The target is a bacterial response regulator receiver.

Target sequence: MRKKEDKKRILIVDDDPAILDALRIVLEMEGYEVITLSSTDKIYKEVRSRKPSLILLDIWLPGGIDGTEVTRFIKAQEDLSHISVILISAVSNIRKMFKNSHADDFLAKPFDIDDVIEKANKYL

Starting nanobody, numbered sequentially along the chain: EVQLVESGGGLVQPGGSLRLSCAASGFTYDHYLDSWVRQAPGKGLEWVSYISSSGKYTNYADSVKGRFTISRDNSKNTLYLQMNSLRAEDTASYYCARFEFGIKASEVWGQGTLVTVSS

In silico complex, binder last:
């Protein structure tokens, strides 16, 4: 598939390097441009400068920052609220966190790579 | 202990074919991604192909589309790369890699198998 001039951009935020590597490989081959962050300190800078269309966002971020707080902030900004946000977290708590967030969807860890591809296609 | 072992590399003429194998052992988790990666002499890594654990999703680098096919035989716990219409630029060490997506993800690599395409 040829998504050349209008490549959709995905930001992935997770502190697990194996997750970042695997998701980058798969989503780049699927034709997306991928930005990865392993911490939260540059999230808002990257969102504003790189303007992703989709964010895959781990709820548990370094520094004790809650990914649902990040989602609520992004969705509250008029210029960013169009960005789709998918929360990622362990199964036991993601349903509760998703209900209390303005996220568009969620992925429970452990996740299937099939689900990641299908959600990226759905929201992009 | 988890292990990936590649085999099937060798010397082949341009236009020829090779089938690489990657035997997996010791893995217990069912959420994973398998891939082939190559490194040409003096070059960086190039991700060649992936296949999801279900087999539903496969993809290829543009440089190999239409010539290479990734597959997996789950009964033998073995990943394959069928390489057809080989070109000199396909000369590389080929590695298989598995990403497991437990609560903490992991990345395991084989030691590689050399493919040389030369007339």
């Amino acid at each position: 598939m040829r998504k050349k001039e209008d490549k959709k951009r995905i930001l992935i935020v997770d502190d697990d390097p194996a997750i970042l590597d695997a998701l980058r490989i798969v989503l780049e081959m699927e034709g997306y441009e991928v930005i990865t962050l392993s911490s939260t300190d540059k999230i808002y800078k990257e969102v504003r400068s790189r303007k992703p269309s989709l964010i895959l966002l781990d709820i548990w971020l370094p520094g004790g920052i809650d990914g649902t707080e990040v989602t609520r902030f992004i969705k509250a900004q008029e210029d960013l609220s169009h960005i789709s946000v998918i929360l990622i977290s362990a199964v036991s708590n993601i349903r509760k966190m998703f209900k209390n967030s303005h996220a568009d969807d969620f992925l429970a860890k452990p996740f299937d790579i099939d689900d990641v591809i299908e959600k990226a296609n759905k929201y992009l | 202990e988890v292990q990936l072992v590649e085999s099937g590399g060798g010397l082949v003429q341009p236009g020829g074919s090779l089938r690489l194998s990657c035997a997996a052992s010791g893995f217990t988790y069912d959420h994973y991604l398998d891939s082939w990666v190559r490194q040409a002499p003096g070059k960086g890594l190039e991700w060649v192909s992936y296949i999801s654990s279900s087999g539903k999703y496969t993809n290829y680098a543009d440089s190999v589309k239409g010539r290479f096919t990734i597959s997996r035989d789950n009964s033998k716990n073995t990943l394959y790369l069928q390489m057809n219409s080989l070109r000199a630029e396909d000369t590389a060490s080929y590695y298989c890699a598995r990403f497991e997506f437990g609560i903490k993800a992991s990345e395991v690599w084989g030691q590689g198998t050399l493919v040389t395409v030369s007339s």

Every structure and binding outcome here comes from computation, and nothing has been measured.

The first mutant changes the binder's Ser52 to Tyr. This CDR2 serine hydrogen-bonds to target Asp114. The mutant is predicted to bind far less tightly than the baseline, here the starting design. No reliable pose emerges, perhaps because a bulky ring cannot fit where a small hydroxyl meets the aspartate.

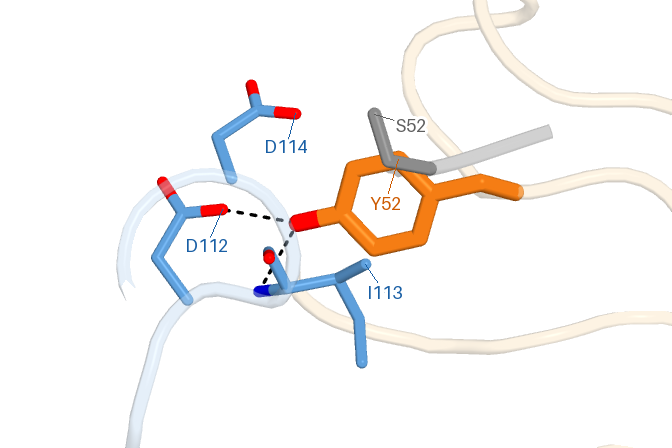
Ser52 to Tyr near target Asp112, Ile113 and Asp114, with the old side chain gray, the new one orange and target residues blue. Only one of the repeated predictions is pictured each time, with dashes for its possible hydrogen bonds; the description keeps to bonds found in a majority of the models.

The next mutant pairs Leu33 to Tyr in CDR1 with Lys104 to Arg in CDR3. The leucine rests against target Ala22, Val26 and Ile113, while the lysine grazes target Asp16. Together the mutations are predicted to improve binding, and both enter the baseline. Tyr33 keeps the hydrophobic contacts and adds a hydrogen bond to the Ala22 backbone. Arg104 forms a salt bridge with Asp16, and the binder's Phe101 now reaches target Leu23. Any of these gains could contribute.

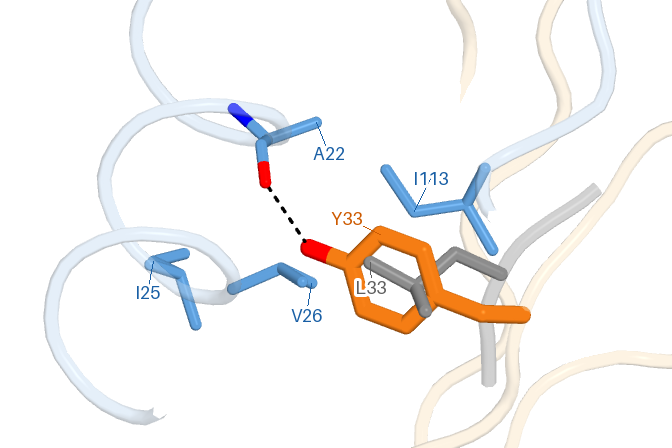
Leu33 to Tyr with target Ala22, Ile25, Val26 and Ile113.

Tyr29 to Lys and Tyr33 to Asp alter a CDR1 residue that brushes target Pro110 and the one lying on Ala22, Val26 and Ile113. In simulations, this mutant binds far less favorably than the baseline. Lys29 finds no stable partner. Asp33 leaves Ala22 and Val26, bonds to the Ile113 backbone and sits near the like-charged target Asp112. Neighboring contacts rearrange, with the binder's His31 losing target Pro110 and Phe111. A carboxylate probably suits this hydrophobic patch poorly, although its effect is not isolated.

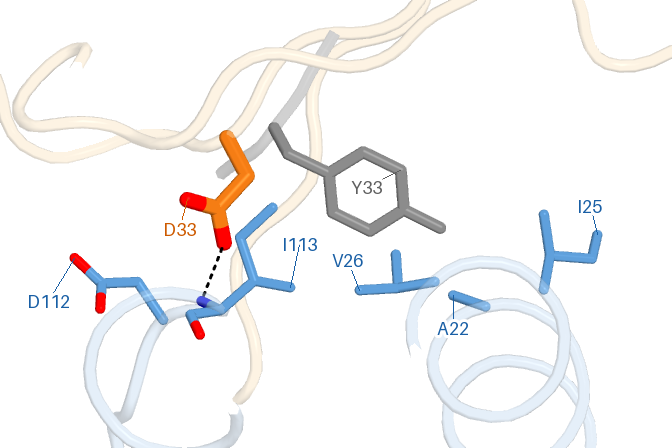
Tyr33 to Asp with target Ala22, Val26, Asp112 and Ile113.

Asn59 to Glu replaces a CDR2 residue that lies against target Met29 and hydrogen-bonds to its backbone and to target Glu30. On its own, the mutation is predicted to leave binding much weaker than in the baseline. Glu59 still touches Met29 but makes neither hydrogen bond. The likely cause is the exchange of a hydrogen-bond donor for a negative charge beside Glu30.

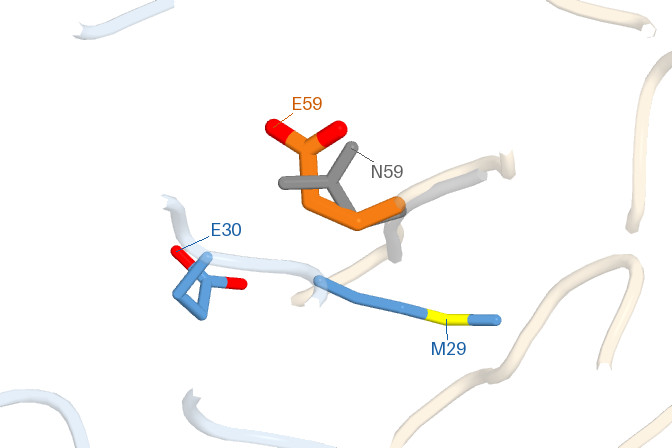
Asn59 to Glu with target Met29 and Glu30.

Tyr50 to Leu comes with Phe101 to Met. The CDR2 tyrosine covers target Val26, Met29 and Ile117 and hydrogen-bonds to Glu30; the CDR3 phenylalanine contacts target Ala22, Leu23, Phe111 and Ile113. The pair is expected to impair binding severely. Leu50 retains only Met29, and Met101 loses Ile113. Less complete coverage of the hydrophobic surface and the missing hydroxyl plausibly explain the decline.

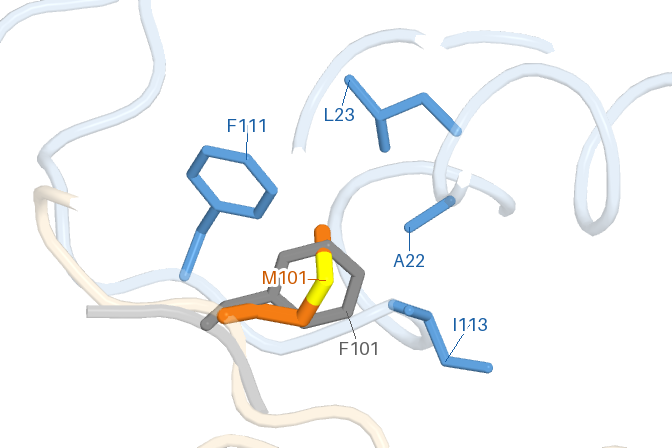
Phe101 to Met with target Ala22, Leu23, Phe111 and Ile113.

Arg104 to His changes the binder's salt-bridge partner for target Asp16. The modelled mutant binds about as favorably as the baseline, which keeps its arginine. His104 makes only glancing contact with Asp16, suggesting that the salt bridge contributes little.

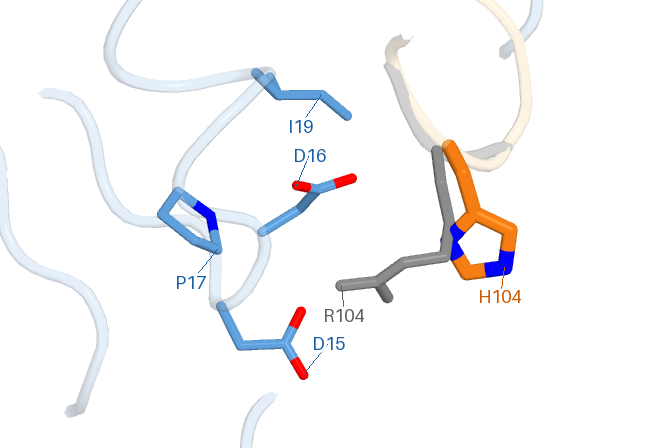
Arg104 to His with target Asp15, Asp16, Pro17 and Ile19.

Another mutant combines Asp30 to Tyr with Tyr50 to Leu. The CDR1 aspartate skims target Asp112, and Tyr50 contacts target Val26, Met29, Glu30 and Ile117. By prediction, this mutant binds far less tightly than the baseline. Tyr30 settles against target Pro110, but Leu50 gives up Glu30 and Ile117. The binder also loses the bond from His31 to Asp112 and the polar links from Lys56 and Tyr57 to target Glu118. Both Leu50 mutants fare poorly, which implicates that mutation without isolating it.

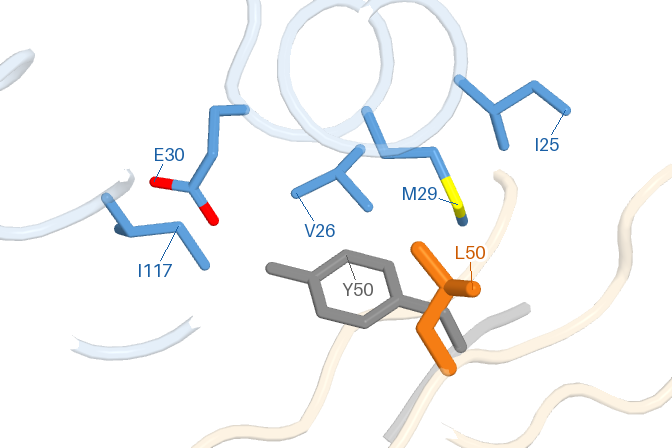
Tyr50 to Leu with target Val26, Met29, Glu30 and Ile117.

Tyr29 to Ser and Phe99 to Tyr affect the light CDR1 contact with target Pro110 and a CDR3 ring resting on target Ala22. The combination improves predicted binding, and both mutations are carried forward. Ser29 has no lasting contact with the target, while Tyr99 touches Ile25 as well as Ala22. Broader packing on this target helix is a plausible reason, though either mutation may be responsible.

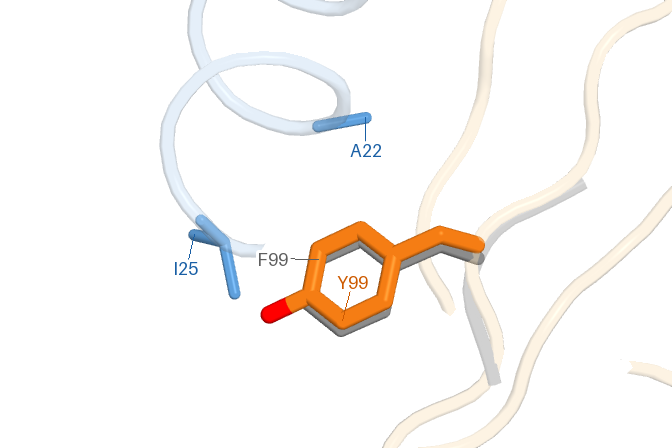
Phe99 to Tyr with target Ala22 and Ile25.

His31 to Ile is tested with Asn59 to His. The CDR1 histidine lies on target Pro110 and Phe111 and hydrogen-bonds to Asp112, while Asn59 bonds to target Met29 and Glu30. In simulations, the mutant binds far less favorably than the baseline and has no well-defined pose. Isoleucine cannot supply the side-chain hydrogen bond, and histidine may not reproduce the geometry of the asparagine amide.

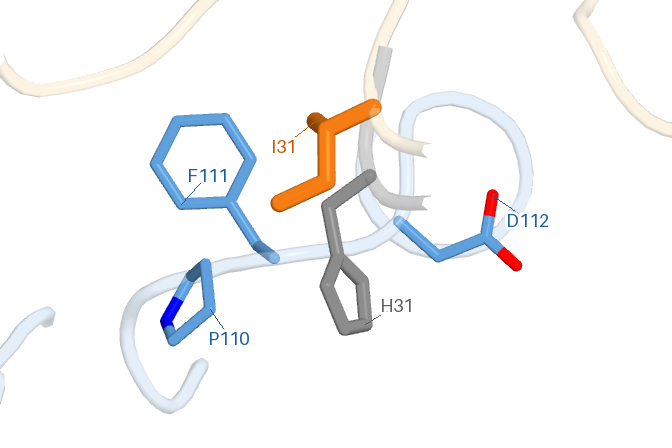
His31 to Ile with target Pro110, Phe111 and Asp112.

Tyr33 to Leu restores the original residue on target Ala22, Val26 and Ile113, while Ile103 to Val shortens a CDR3 side chain that grazes target Ala90 and Lys109. The mutant is expected to bind much less tightly than the baseline. Its placement is uncertain. Leucine cannot hydrogen-bond to the Ala22 backbone, but the starting design docks with Leu33, so that loss may not be the whole explanation.

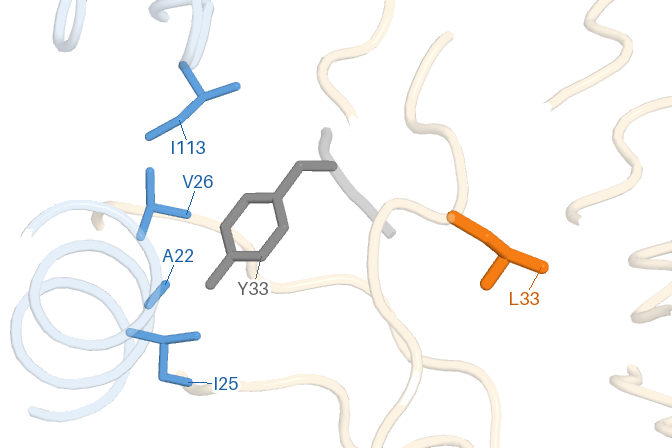
Tyr33 to Leu, overlaid on the baseline pose, with target Ala22, Ile25, Val26 and Ile113.

Tyr50 to Phe and Ser54 to Tyr change CDR2 residues that hydrogen-bond to target Glu30 and Asp114, respectively. The pair is predicted to impair binding greatly, and no dependable complex results. Phenylalanine keeps the ring but lacks the hydroxyl for Glu30, and Tyr54 may crowd Asp114. Either could account for the result.

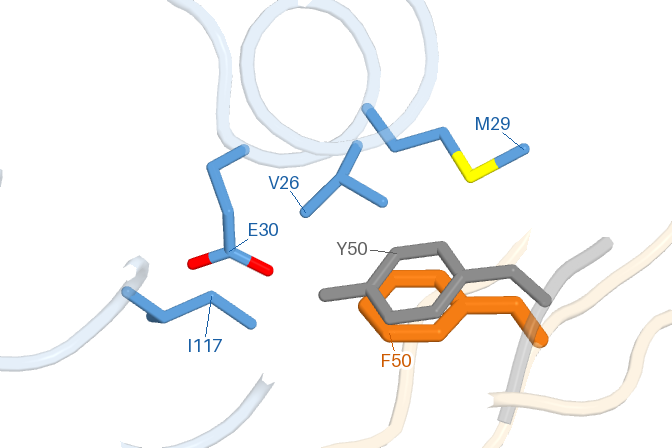
Tyr50 to Phe with target Val26, Met29, Glu30 and Ile117.

Tyr33 to Glu and Ile103 to Arg introduce charges where the binder covers target Ala22, Val26 and Ile113 and brushes Ala90 and Lys109. The computed outcome is far less favorable than the baseline's, with no trustworthy pose. As with aspartate, an acid at position 33 probably conflicts with the hydrophobic patch, and Arg103 may also be repelled by Lys109.

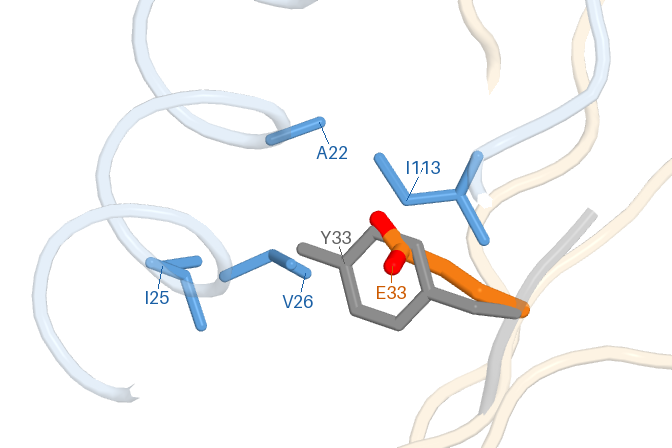
Tyr33 to Glu, overlaid on the baseline pose, with target Ala22, Ile25, Val26 and Ile113.

Glu107 to Val changes a CDR3 residue with no persistent target contact in the baseline. Taken alone, the mutation is predicted to tighten binding, and it joins the baseline. Val107 also stays clear of the target, so direct contacts do not explain the gain. Glu107 lies near target Asp21 in the starting design, and removing its charge may ease repulsion from this acidic surface.

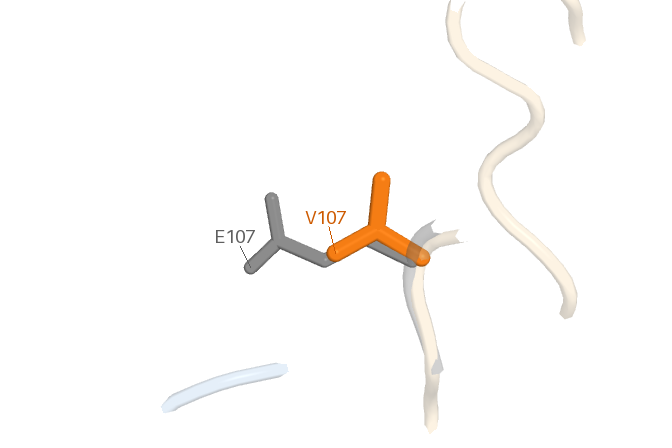
Glu107 to Val, with no target residue close enough to be drawn.

Tyr33 to Ile and Tyr50 to Val replace the binder rings that flank target Val26 and bond to the Ala22 backbone and Glu30. These mutations are expected to impair binding. Ile33 retains only target Ile113, and Val50 only target Met29. The binder's Tyr57 shifts onto Val26 and Glu30, giving up its contact with Asp114 and its bond to Glu118, and Lys56 loses its salt bridge. The shorter side chains apparently leave a gap that this shift only partly repairs.

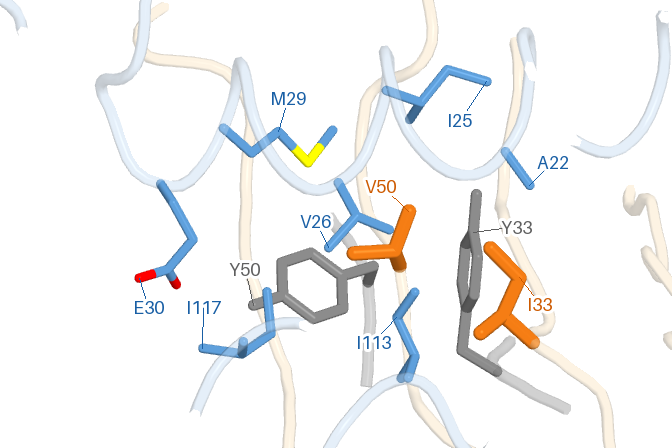
Tyr33 to Ile and Tyr50 to Val with target Ala22, Val26, Met29, Glu30, Ile113 and Ile117.

Asp30 to Glu and Arg104 to Lys preserve the binder's charges at a marginal contact with target Asp112 and at the salt bridge with target Asp16. In simulations, the mutant binds about as favorably as the baseline, and neither mutation is kept. The new glutamate still only skims Asp112. Lys104 touches Asp16 without a salt bridge, again suggesting that this bond is dispensable.

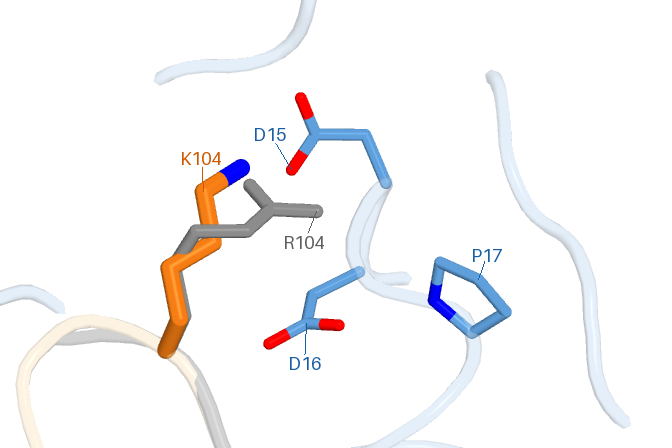
Arg104 to Lys with target Asp15, Asp16 and Pro17.

The best design carries Tyr29 to Ser, Leu33 to Tyr, Phe99 to Tyr, Lys104 to Arg and Glu107 to Val. It has a confidently modelled interface and is predicted to bind far better than the starting nanobody.

Best design: EVQLVESGGGLVQPGGSLRLSCAASGFTSDHYYDSWVRQAPGKGLEWVSYISSSGKYTNYADSVKGRFTISRDNSKNTLYLQMNSLRAEDTASYYCARYEFGIRASVVWGQGTLVTVSS

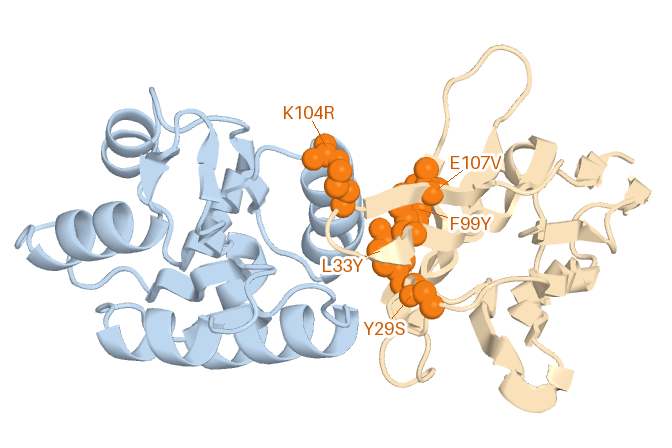
The final complex, with the target pale blue, the binder pale orange and the side chains that differ from the start as orange spheres.

The predictions favor aromatic side chains at binder positions 33, 50, 99 and 101, covering the target's hydrophobic surface around Ala22, Ile25, Val26, Phe111, Ile113 and Ile117. Tyrosine suits 33 and 50, where it also bonds to the Ala22 backbone and Glu30. Around this core, the target's acidic residues are met by hydrogen-bond donors: His31 at Asp112, the small Ser52 and Ser54 at Asp114, Asn59 at Glu30, and Lys56 and Tyr57 at Glu118. Position 104 tolerates arginine, histidine or lysine, and neutral valine is preferred to glutamate at 107. The clearest changes to avoid are a bulky ring at 52 and an acid at 59. On the less direct evidence of paired mutations, the predictions also disfavor acids at 33 and aliphatic replacements for the tyrosines at 33 and 50.